# Substitutions in a minibinder against a Cyclobacterium gamma-glutamylcyclotransferase family protein

The target is a gamma-glutamylcyclotransferase family protein from Cyclobacterium.

Target sequence: MAAVGNLFVYGTLRKGFSHPMAKILEERCQYLGTGTIQGRLFDRGPYPVAVLSPDPEHFVHGDVYALSTEERMLALMDDYEGVGEWLKTGVRFERKQIRVVLADGSRTTAWAYLHSGYTDHFVPIPGGDYLAFKRR

Starting binder sequence: NKKREKYNTKTLKQLLAFVRKVREALEKGEGDKLKAAYREIPKEFSEEAIKDMVEKISAASDRIEKIVEEILKDDQ

Modelled complex:
């Protein structure tokens, strides 16, 4: 038996985005609510990227889904995100397990796709909230 | 008779159709076919989302197609 945990999404796959992969998550996975991680968010144009941060005042906002035993969904996400590949935006995603603080204050562990690499040429998104950023 | 489908498959089927068209266009090197695939995308998805899809799918279209097919098969 394989166990598949939760998924934290913070960019174009967040709940309510007009993106096919976001819709697939909404249609097939149990929505657990909004949450935050300790990290920084950067804009790369077509999508944002996040990294973890040692600064406890740095937050990234996102949505959390339970993937349960949907092993194929995690495999789909890995291939879609291009884990381990350098993308044209200068981003290389790595899938990591992270601690998420849910909206009710409880904590859970989730997978997230984080940039593995250098970020000094990336444009920061203040407040770490991609939904707020795109509404502007 | 048959077990009712637990999951909504609408968008997953749309993804499969899109991935197939992108893969075909890339294999043939035909920009016109890639442009045609863009036109067939449902209006509910943003232009930004479609650009993101094309970039990421072009890197993994055969793997994504295979996985989506397996998910749809499992749903039955």
């Amino acid at each position: 038996m394989a166990a598949v945990g939760n998924l934290f999404v913070y960019g174009t796959l967040r709940k309510g985005f007009s993106h096919p992969m976001a819709k697939i998550l909404e249609e097939r996975c149990q929505y657990l609510g909004t949450g935050t991680i300790q990290g920084r968010l950067f804009d790369r144009g077509p999508y944002p990227v996040a990294v973890l941060s040692p600064d406890p005042e740095h937050f990234v906002h996102g949505d959390v889904y339970a993937l349960s035993t949907e092993e194929r969904m995690l495999a789909l996400m890995d291939d879609y995100e291009g884990v381990g590949e350098w993308l044209k935006t200068g981003v290389r995603f790595e899938r990591k397990q992270i601690r998420v603080v849910l909206a009710d204050g409880s904590r859970t562990t989730a997978w997230a796709y984080l940039h593995s690499g250098y970020t000094d040429h990336f444009v920061p998104i203040p407040g770490g909230d991609y939904l707020a950023f795109k509404r502007r | 008779n048959k077990k009712r489908e637990k999951y909504n498959t609408k968008t997953l089927k749309q993804l499969l159709a899109f991935v197939r068209k992108v893969r075909e266009a890339l294999e043939k090197g035909e920009g016109d076919k890639l442009k045609a695939a863009y036109r067939e995308i449902p209006k509910e998805f943003s232009e930004e989302a479609i650009k993101d899809m094309v970039e990421k799918i072009s890197a993994a279209s055969d793997r994504i197609e295979k996985i989506v097919e397996e998910i749809l098969k499992d749903d039955q």

All structures and outcomes are computed predictions, with no laboratory measurement behind them.

Trial 1. Substituting I to P at binder position 67 seems to diminish predicted affinity sharply relative to the parent, the best design so far, which here is the starting sequence. I67, in helix 3, rests against target A75 and L76, whereas the variant cannot be placed reliably on the target. Proline shortens the side chain and tends to disturb a helix, and this particular sequence may have too little support nearby to compensate. The parent is kept.

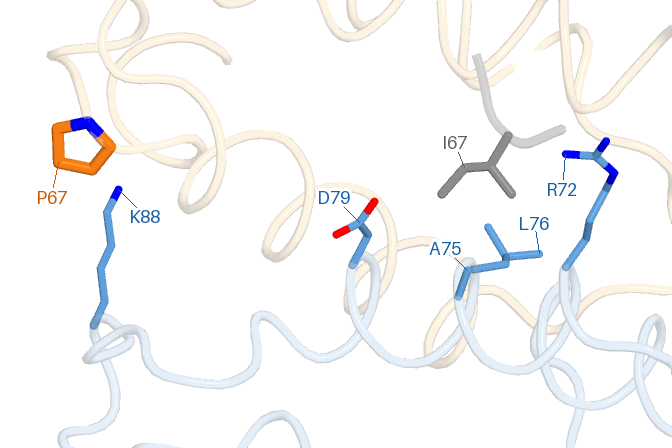
I to P at position 67, overlaid on the parent's pose near target A75 and L76, with the old side chain gray, the new one orange and target residues blue. Dashes in these pictures mark polar contacts in a single prediction; the text goes by what most predictions agree on, which may be fewer bonds.

Trial 2. If the binder is given K to E at position 73 and D to E at position 74, it is expected to bind about as well as the parent. Both sit in helix 3. Position 73 has no stable target contact in either form, and E74 keeps the salt bridge that D74 makes with target R72, suggesting that either acid serves. Neither substitution is retained.

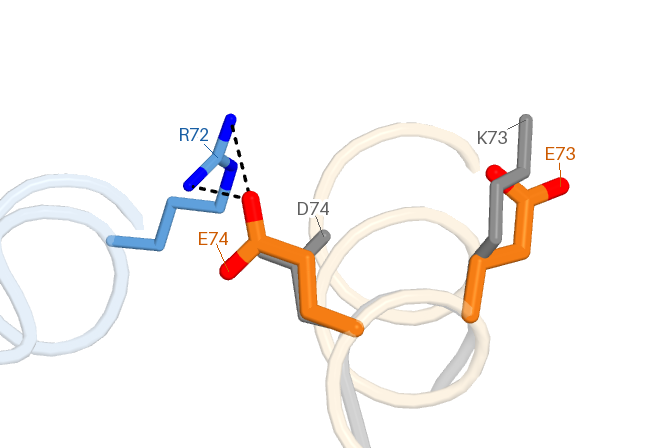
K to E at position 73 and D to E at position 74, with target R72.

Trial 3. The variant with K to R at position 10 and L to F at position 15 is predicted to engage the target more strongly than the parent. In helix 1, position 10 makes no lasting contact before or after, while F15, like L15, lies against target M21 and I24. The larger ring may fill this hydrophobic patch better, although neither substitution is tested alone and packing also shifts elsewhere. Both are carried forward.

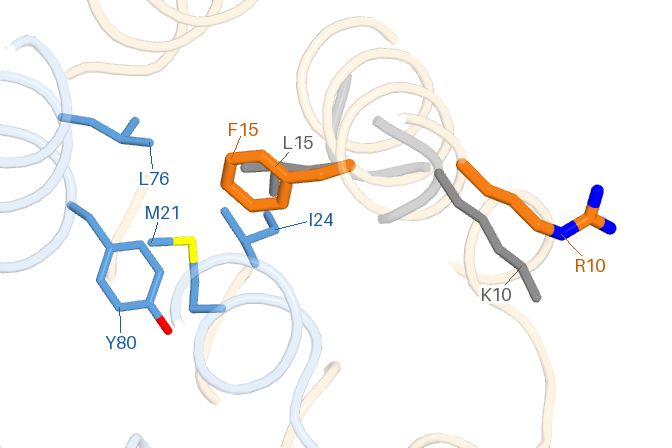
L to F at position 15 and K to R at position 10, with target M21, I24, L76 and Y80.

Trial 4. Combining R to K at position 4, Y to Q at position 7, E to L at position 48 and M to W at position 53 seems to diminish predicted affinity greatly. Loop residue Y7 contacts target R28 and hydrogen-bonds to the target T69 backbone, but Q7 only grazes target E27. Position 4 stays off the interface. In helix 3, L48 gains packing against target F17, P46, Y130 and K134, and W53 keeps methionine's target partners, H19, P20 and Y80. Losing the tyrosine or crowding position 53 may outweigh the added packing. The parent stands.

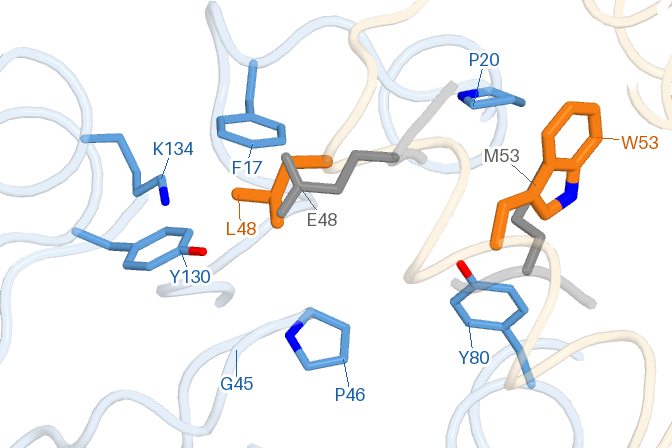
M to W at position 53 and E to L at position 48, with target F17, P20, P46, Y80, Y130 and K134.

Trial 5. Given A to G at position 49, the binder is expected to bind the target worse. A49, in helix 3, sits against target H19, whereas glycine only brushes target S18, H19 and P20. Nearby, binder D52 trades a hydrogen bond to target Y80 for one to target T12. The methyl group probably provides both a close fit and helix stability, and alanine stays.

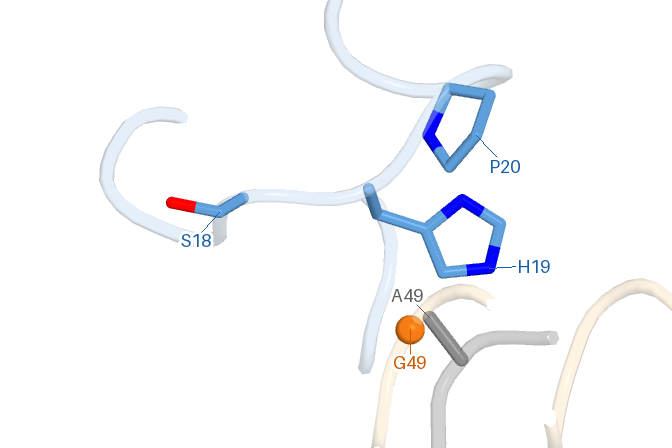
A to G at position 49, with target S18, H19 and P20.

Trial 6. The variant with P to F at position 42, A to R at position 59, R to K at position 63 and I to P at position 67 is predicted to engage the target more strongly than the parent. Positions 42 and 59 both join the interface. Loop residue F42 meets target P20, while R59, in helix 3, hydrogen-bonds to the backbone of target D79 and Y80, pairs with target E85 and lies along target L87. The salt bridge from position 63 moves from target D79 to E85, and P67 loses isoleucine's contacts. The new interactions plausibly offset the proline that is so costly alone in trial 1. All four substitutions are carried forward.

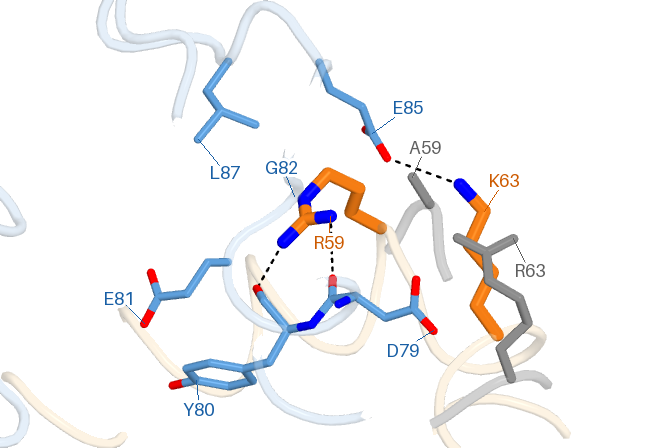
A to R at position 59 and R to K at position 63, with target D79, Y80, E85 and L87.

Trial 7. T to R at position 11 seems to diminish modelled affinity severely. T11, in helix 1, fits against target P20, K23 and I24 and hydrogen-bonds to target E27. Arginine forms a salt bridge with E27 but gives up P20 and I24. The site appears to suit a compact polar residue, with the charge pair a poor exchange for that fit. Threonine is kept.

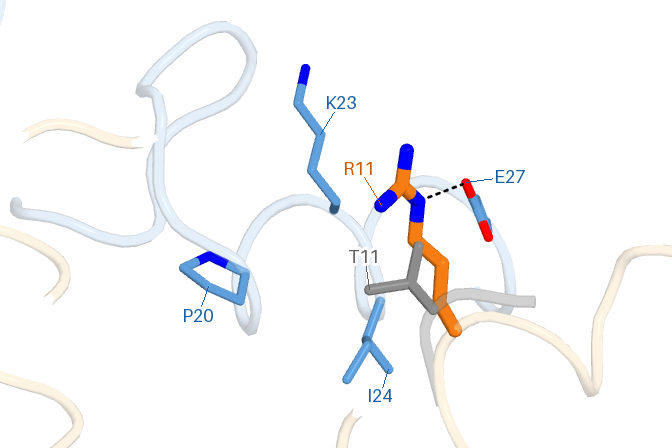
T to R at position 11, with target P20, K23, I24 and E27.

Trial 8. If the binder is given R to A at position 59, it is expected to bind far worse. No dependable complex emerges, and alanine cannot supply arginine's bonds to target E85 or the target backbone at D79 and Y80. This reversion isolates R59 as important to the parent, which is retained. Earlier parents manage with A59 alongside I67, so the arginine may matter especially once P67 is present.

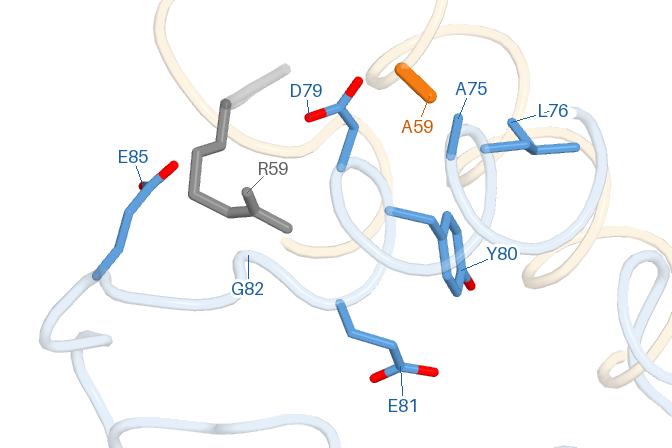
R to A at position 59, overlaid on the parent's pose near target D79, Y80 and E85.

Trial 9. The variant with L to F at position 12, F to I at position 15, E to Q at position 44 and E to R at position 55 is predicted to engage the target far less strongly. Its placement is uncertain. In the parent, L12 and F15 together cover target M21, I24, R28 and Y80, while E44 and E55 make only glancing contact. Reshaping the hydrophobic face of helix 1 is thus a plausible but unproven cause. The set is dropped.

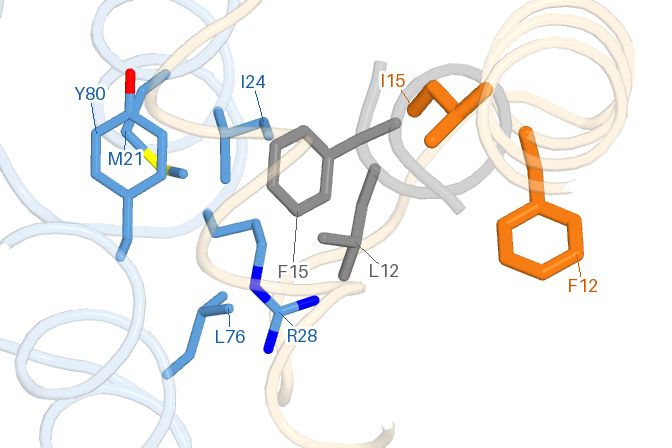
L to F at position 12 and F to I at position 15, overlaid on the parent's pose near target M21, I24, R28 and Y80.

Trial 10. S to G at position 46 seems to diminish predicted affinity sharply. In the parent, this loop serine hydrogen-bonds with target S18, including its backbone; the variant has no well-defined binding position. Glycine removes the hydroxyl and adds flexibility, either of which could loosen the loop leading into helix 3. Serine stays.

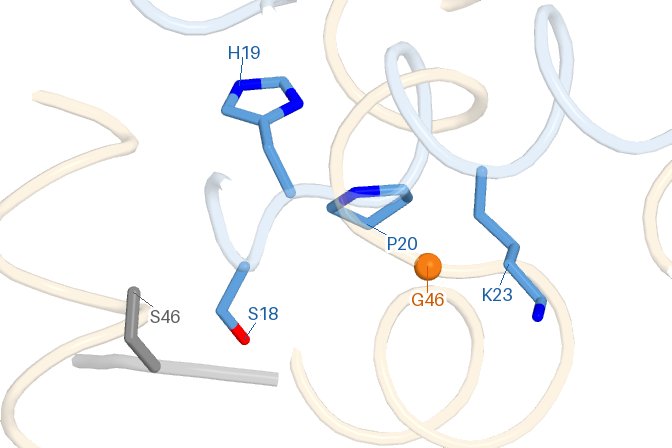
S to G at position 46, overlaid on the parent's pose near target S18, H19 and P20.

Trial 11. With E to R at position 48, I to L at position 64, E to L at position 70 and D to L at position 74, the binder is expected to bind far worse. No reliable complex is obtained. Along the parent's helix 3, E48 and D74 pair with target K134 and R72 respectively, E70 skims R72, and I64 contacts target L76, D79 and Y80. Removing acids opposite basic target residues may contribute, as may the altered shape at position 64. The parent is kept.

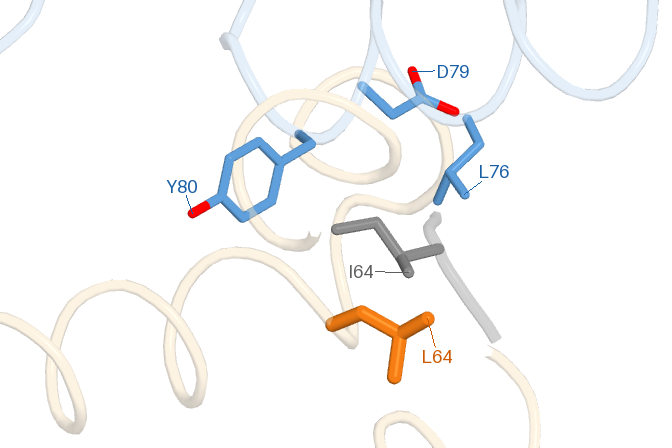
I to L at position 64, overlaid on the parent's pose near target L76, D79 and Y80.

Trial 12. The variant with F to W at position 42, E to A at position 48, K to M at position 56 and A to M at position 60 is computed to engage the target far less strongly. It cannot be positioned with confidence. The parent's K56 lies against target Y47 and Y80 and pairs with target E81, and its E48 pairs with target K134. Neutral replacements can form neither salt bridge, and added bulk at positions 42 and 60 may crowd target P20 and D79. These effects cannot be separated, and none of the substitutions is retained.

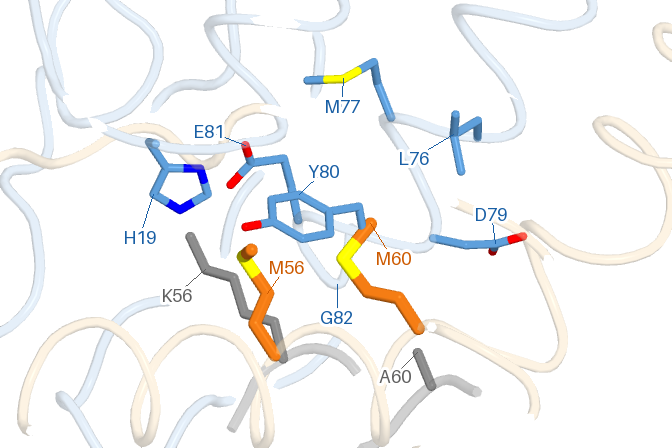
K to M at position 56 and A to M at position 60, overlaid on the parent's pose near target D79, Y80 and E81.

Trial 13. Pairing T to Y at position 11 with F to R at position 42 seems to diminish predicted affinity greatly. Both parent residues touch target P20, and the variant has no clear binding mode. Tyrosine may be too large at position 11, as arginine appears to be in trial 7, while a charge at position 42 may suit the target's nonpolar proline ring poorly. The parent stands.

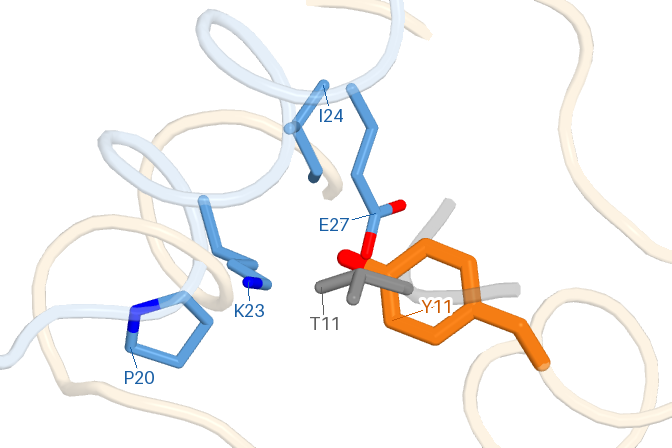
T to Y at position 11, overlaid on the parent's pose near target P20, K23, I24 and E27.

Trial 14. If the binder is given K to P at position 51, it is expected to bind the target better. K51 has no persistent contact, whereas proline settles against target P46. Elsewhere, binder Y7 and D52 gain hydrogen bonds to target E70 and T12 respectively. A small nonpolar residue probably suits this spot better than a long charged one, and its location early in helix 3 may make proline tolerable. This variant becomes the parent.

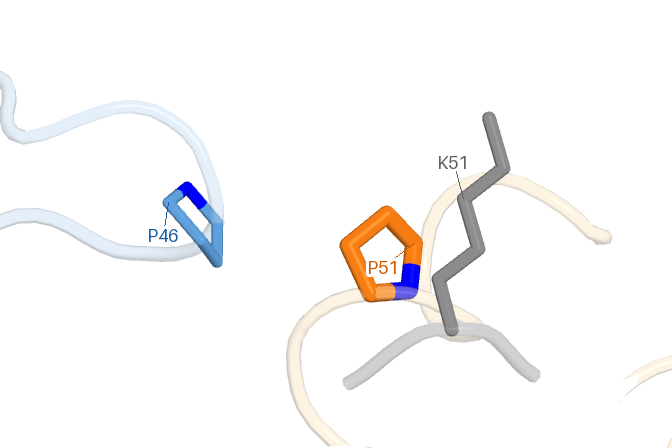
K to P at position 51, with target P46.

Trial 15. The variant with P to A at position 51 is predicted to engage the target about as strongly as the parent. Alanine also contacts target P46, with some rearrangement elsewhere. The gain in trial 14 therefore appears to come from replacing lysine with a small nonpolar residue, without requiring the proline ring. P51 is retained.

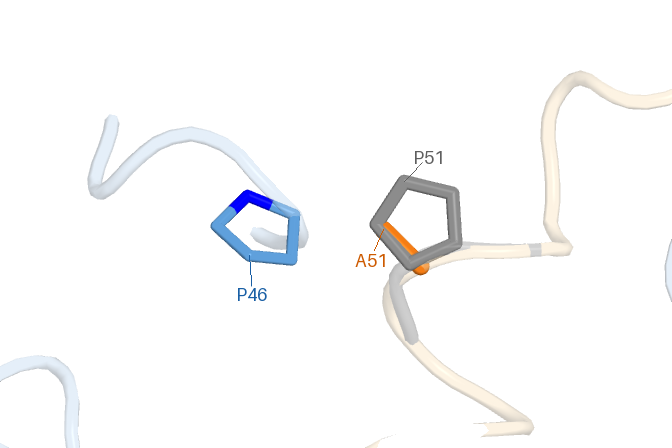
P to A at position 51, with target P46.

Trial 16. Combining Y to R at position 38, F to H at position 45, R to Y at position 59 and V to N at position 68 seems to diminish modelled affinity severely. The variant finds no convincing position. In the parent, Y38 in helix 2 and F45 in the following loop both contact target P20, and V68 in helix 3 meets target L76. All three become more polar while the R59 salt bridge is removed, so several losses may add up. The set is discarded.

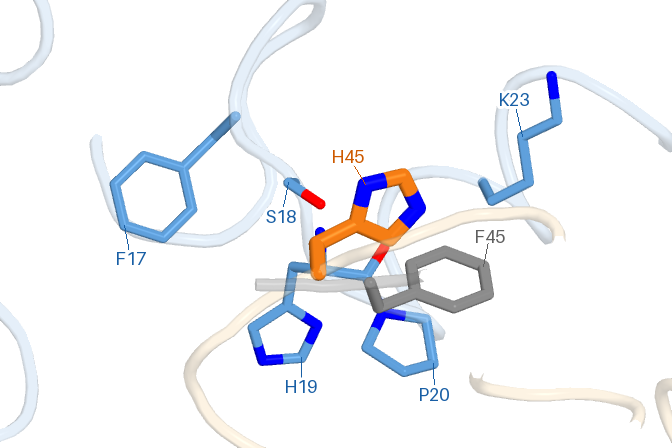
F to H at position 45, overlaid on the parent's pose near target H19, P20 and K23.

Trial 17. Given F to Q at position 42 and E to L at position 55, the binder is expected to bind far worse. The complex is poorly defined. The parent's F42 rests on target P20, while its E55 only skirts target P46, Y47 and L87 through T89. Loss of the aromatic contact is the simpler explanation, but F42 is never replaced alone, so position 55 may contribute. The parent is kept.

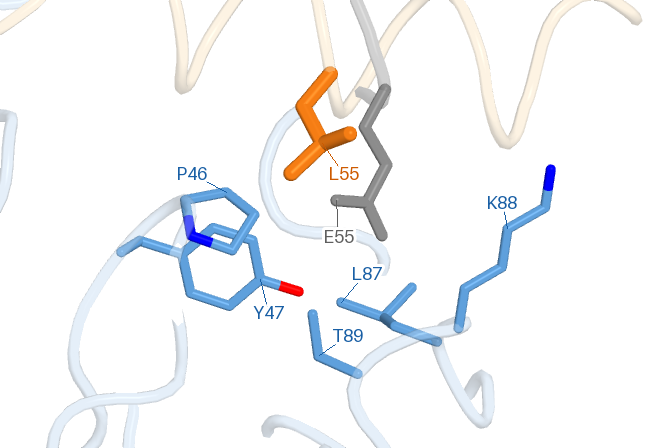
E to L at position 55, overlaid on the parent's pose near target P46, Y47, L87, K88 and T89.

Trial 18. The variant with L to D at position 12 and F to D at position 45 is predicted to engage the target far less strongly. It has no trustworthy placement. In the parent, L12 lies against target I24 and R28, and F45 against target H19, P20 and K23. Aspartate is short and costly to bury, so it probably cannot replace this packing even with basic target residues nearby. Neither substitution is kept.

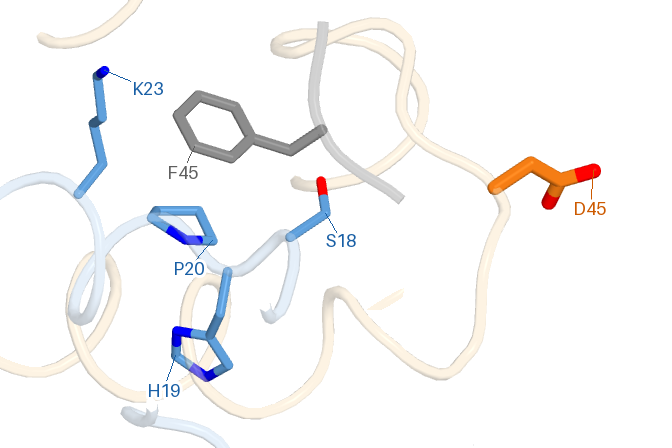
F to D at position 45, overlaid on the parent's pose near target H19, P20 and K23.

The best design overall is the variant from trial 14, which is predicted to bind far better than the starting design and has a confidently modelled interface. It carries R10, F15, F42, P51, R59, K63 and P67.

Final binder sequence: NKKREKYNTRTLKQFLAFVRKVREALEKGEGDKLKAAYREIFKEFSEEAIPDMVEKISRASDKIEKPVEEILKDDQ

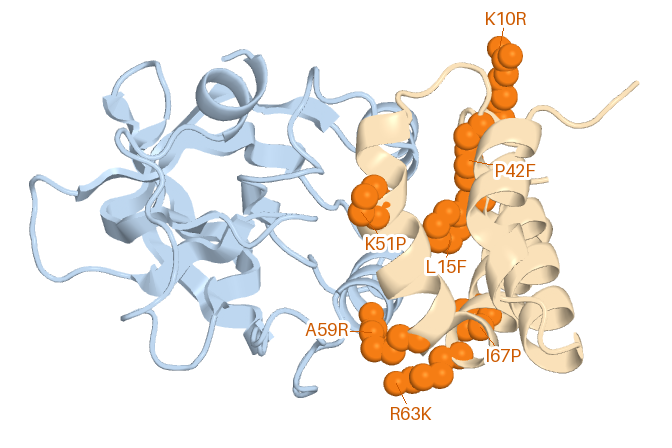
The final complex, with the target pale blue, the binder pale orange and side chains that differ from the start as orange spheres.

The predictions favor a binder that covers target H19, P20, M21 and I24 with hydrophobic side chains: leucine at binder position 12, methionine at 53 and aromatic rings at 15, 38, 42 and 45. Support for these comes from contacts and combined substitutions. Single substitutions argue more directly for compact residues at close approaches: threonine at 11 beside target E27, serine at 46 against target S18, alanine at 49 against target H19, and proline or alanine at 51 against target P46.

Along helix 3, the predictions favor positive charge facing the target's acidic stretch from D79 to E85, most clearly arginine at binder position 59, accompanied by lysines at 56 and 63. Binder I57, I64 and V68 cover target Y80 and L76. Acids at binder positions 48, 74 and 75 meet target K134, R72 and R28 respectively, with either acid serving at 74. The predictions disfavor bulky residues at binder position 11, glycine at 46 or 49, loss of R59, and combinations that make the hydrophobic contacts polar or strip the salt bridges. Proline at 67 is tolerated in the final design but is strongly unfavorable alone, and nothing shows that it helps.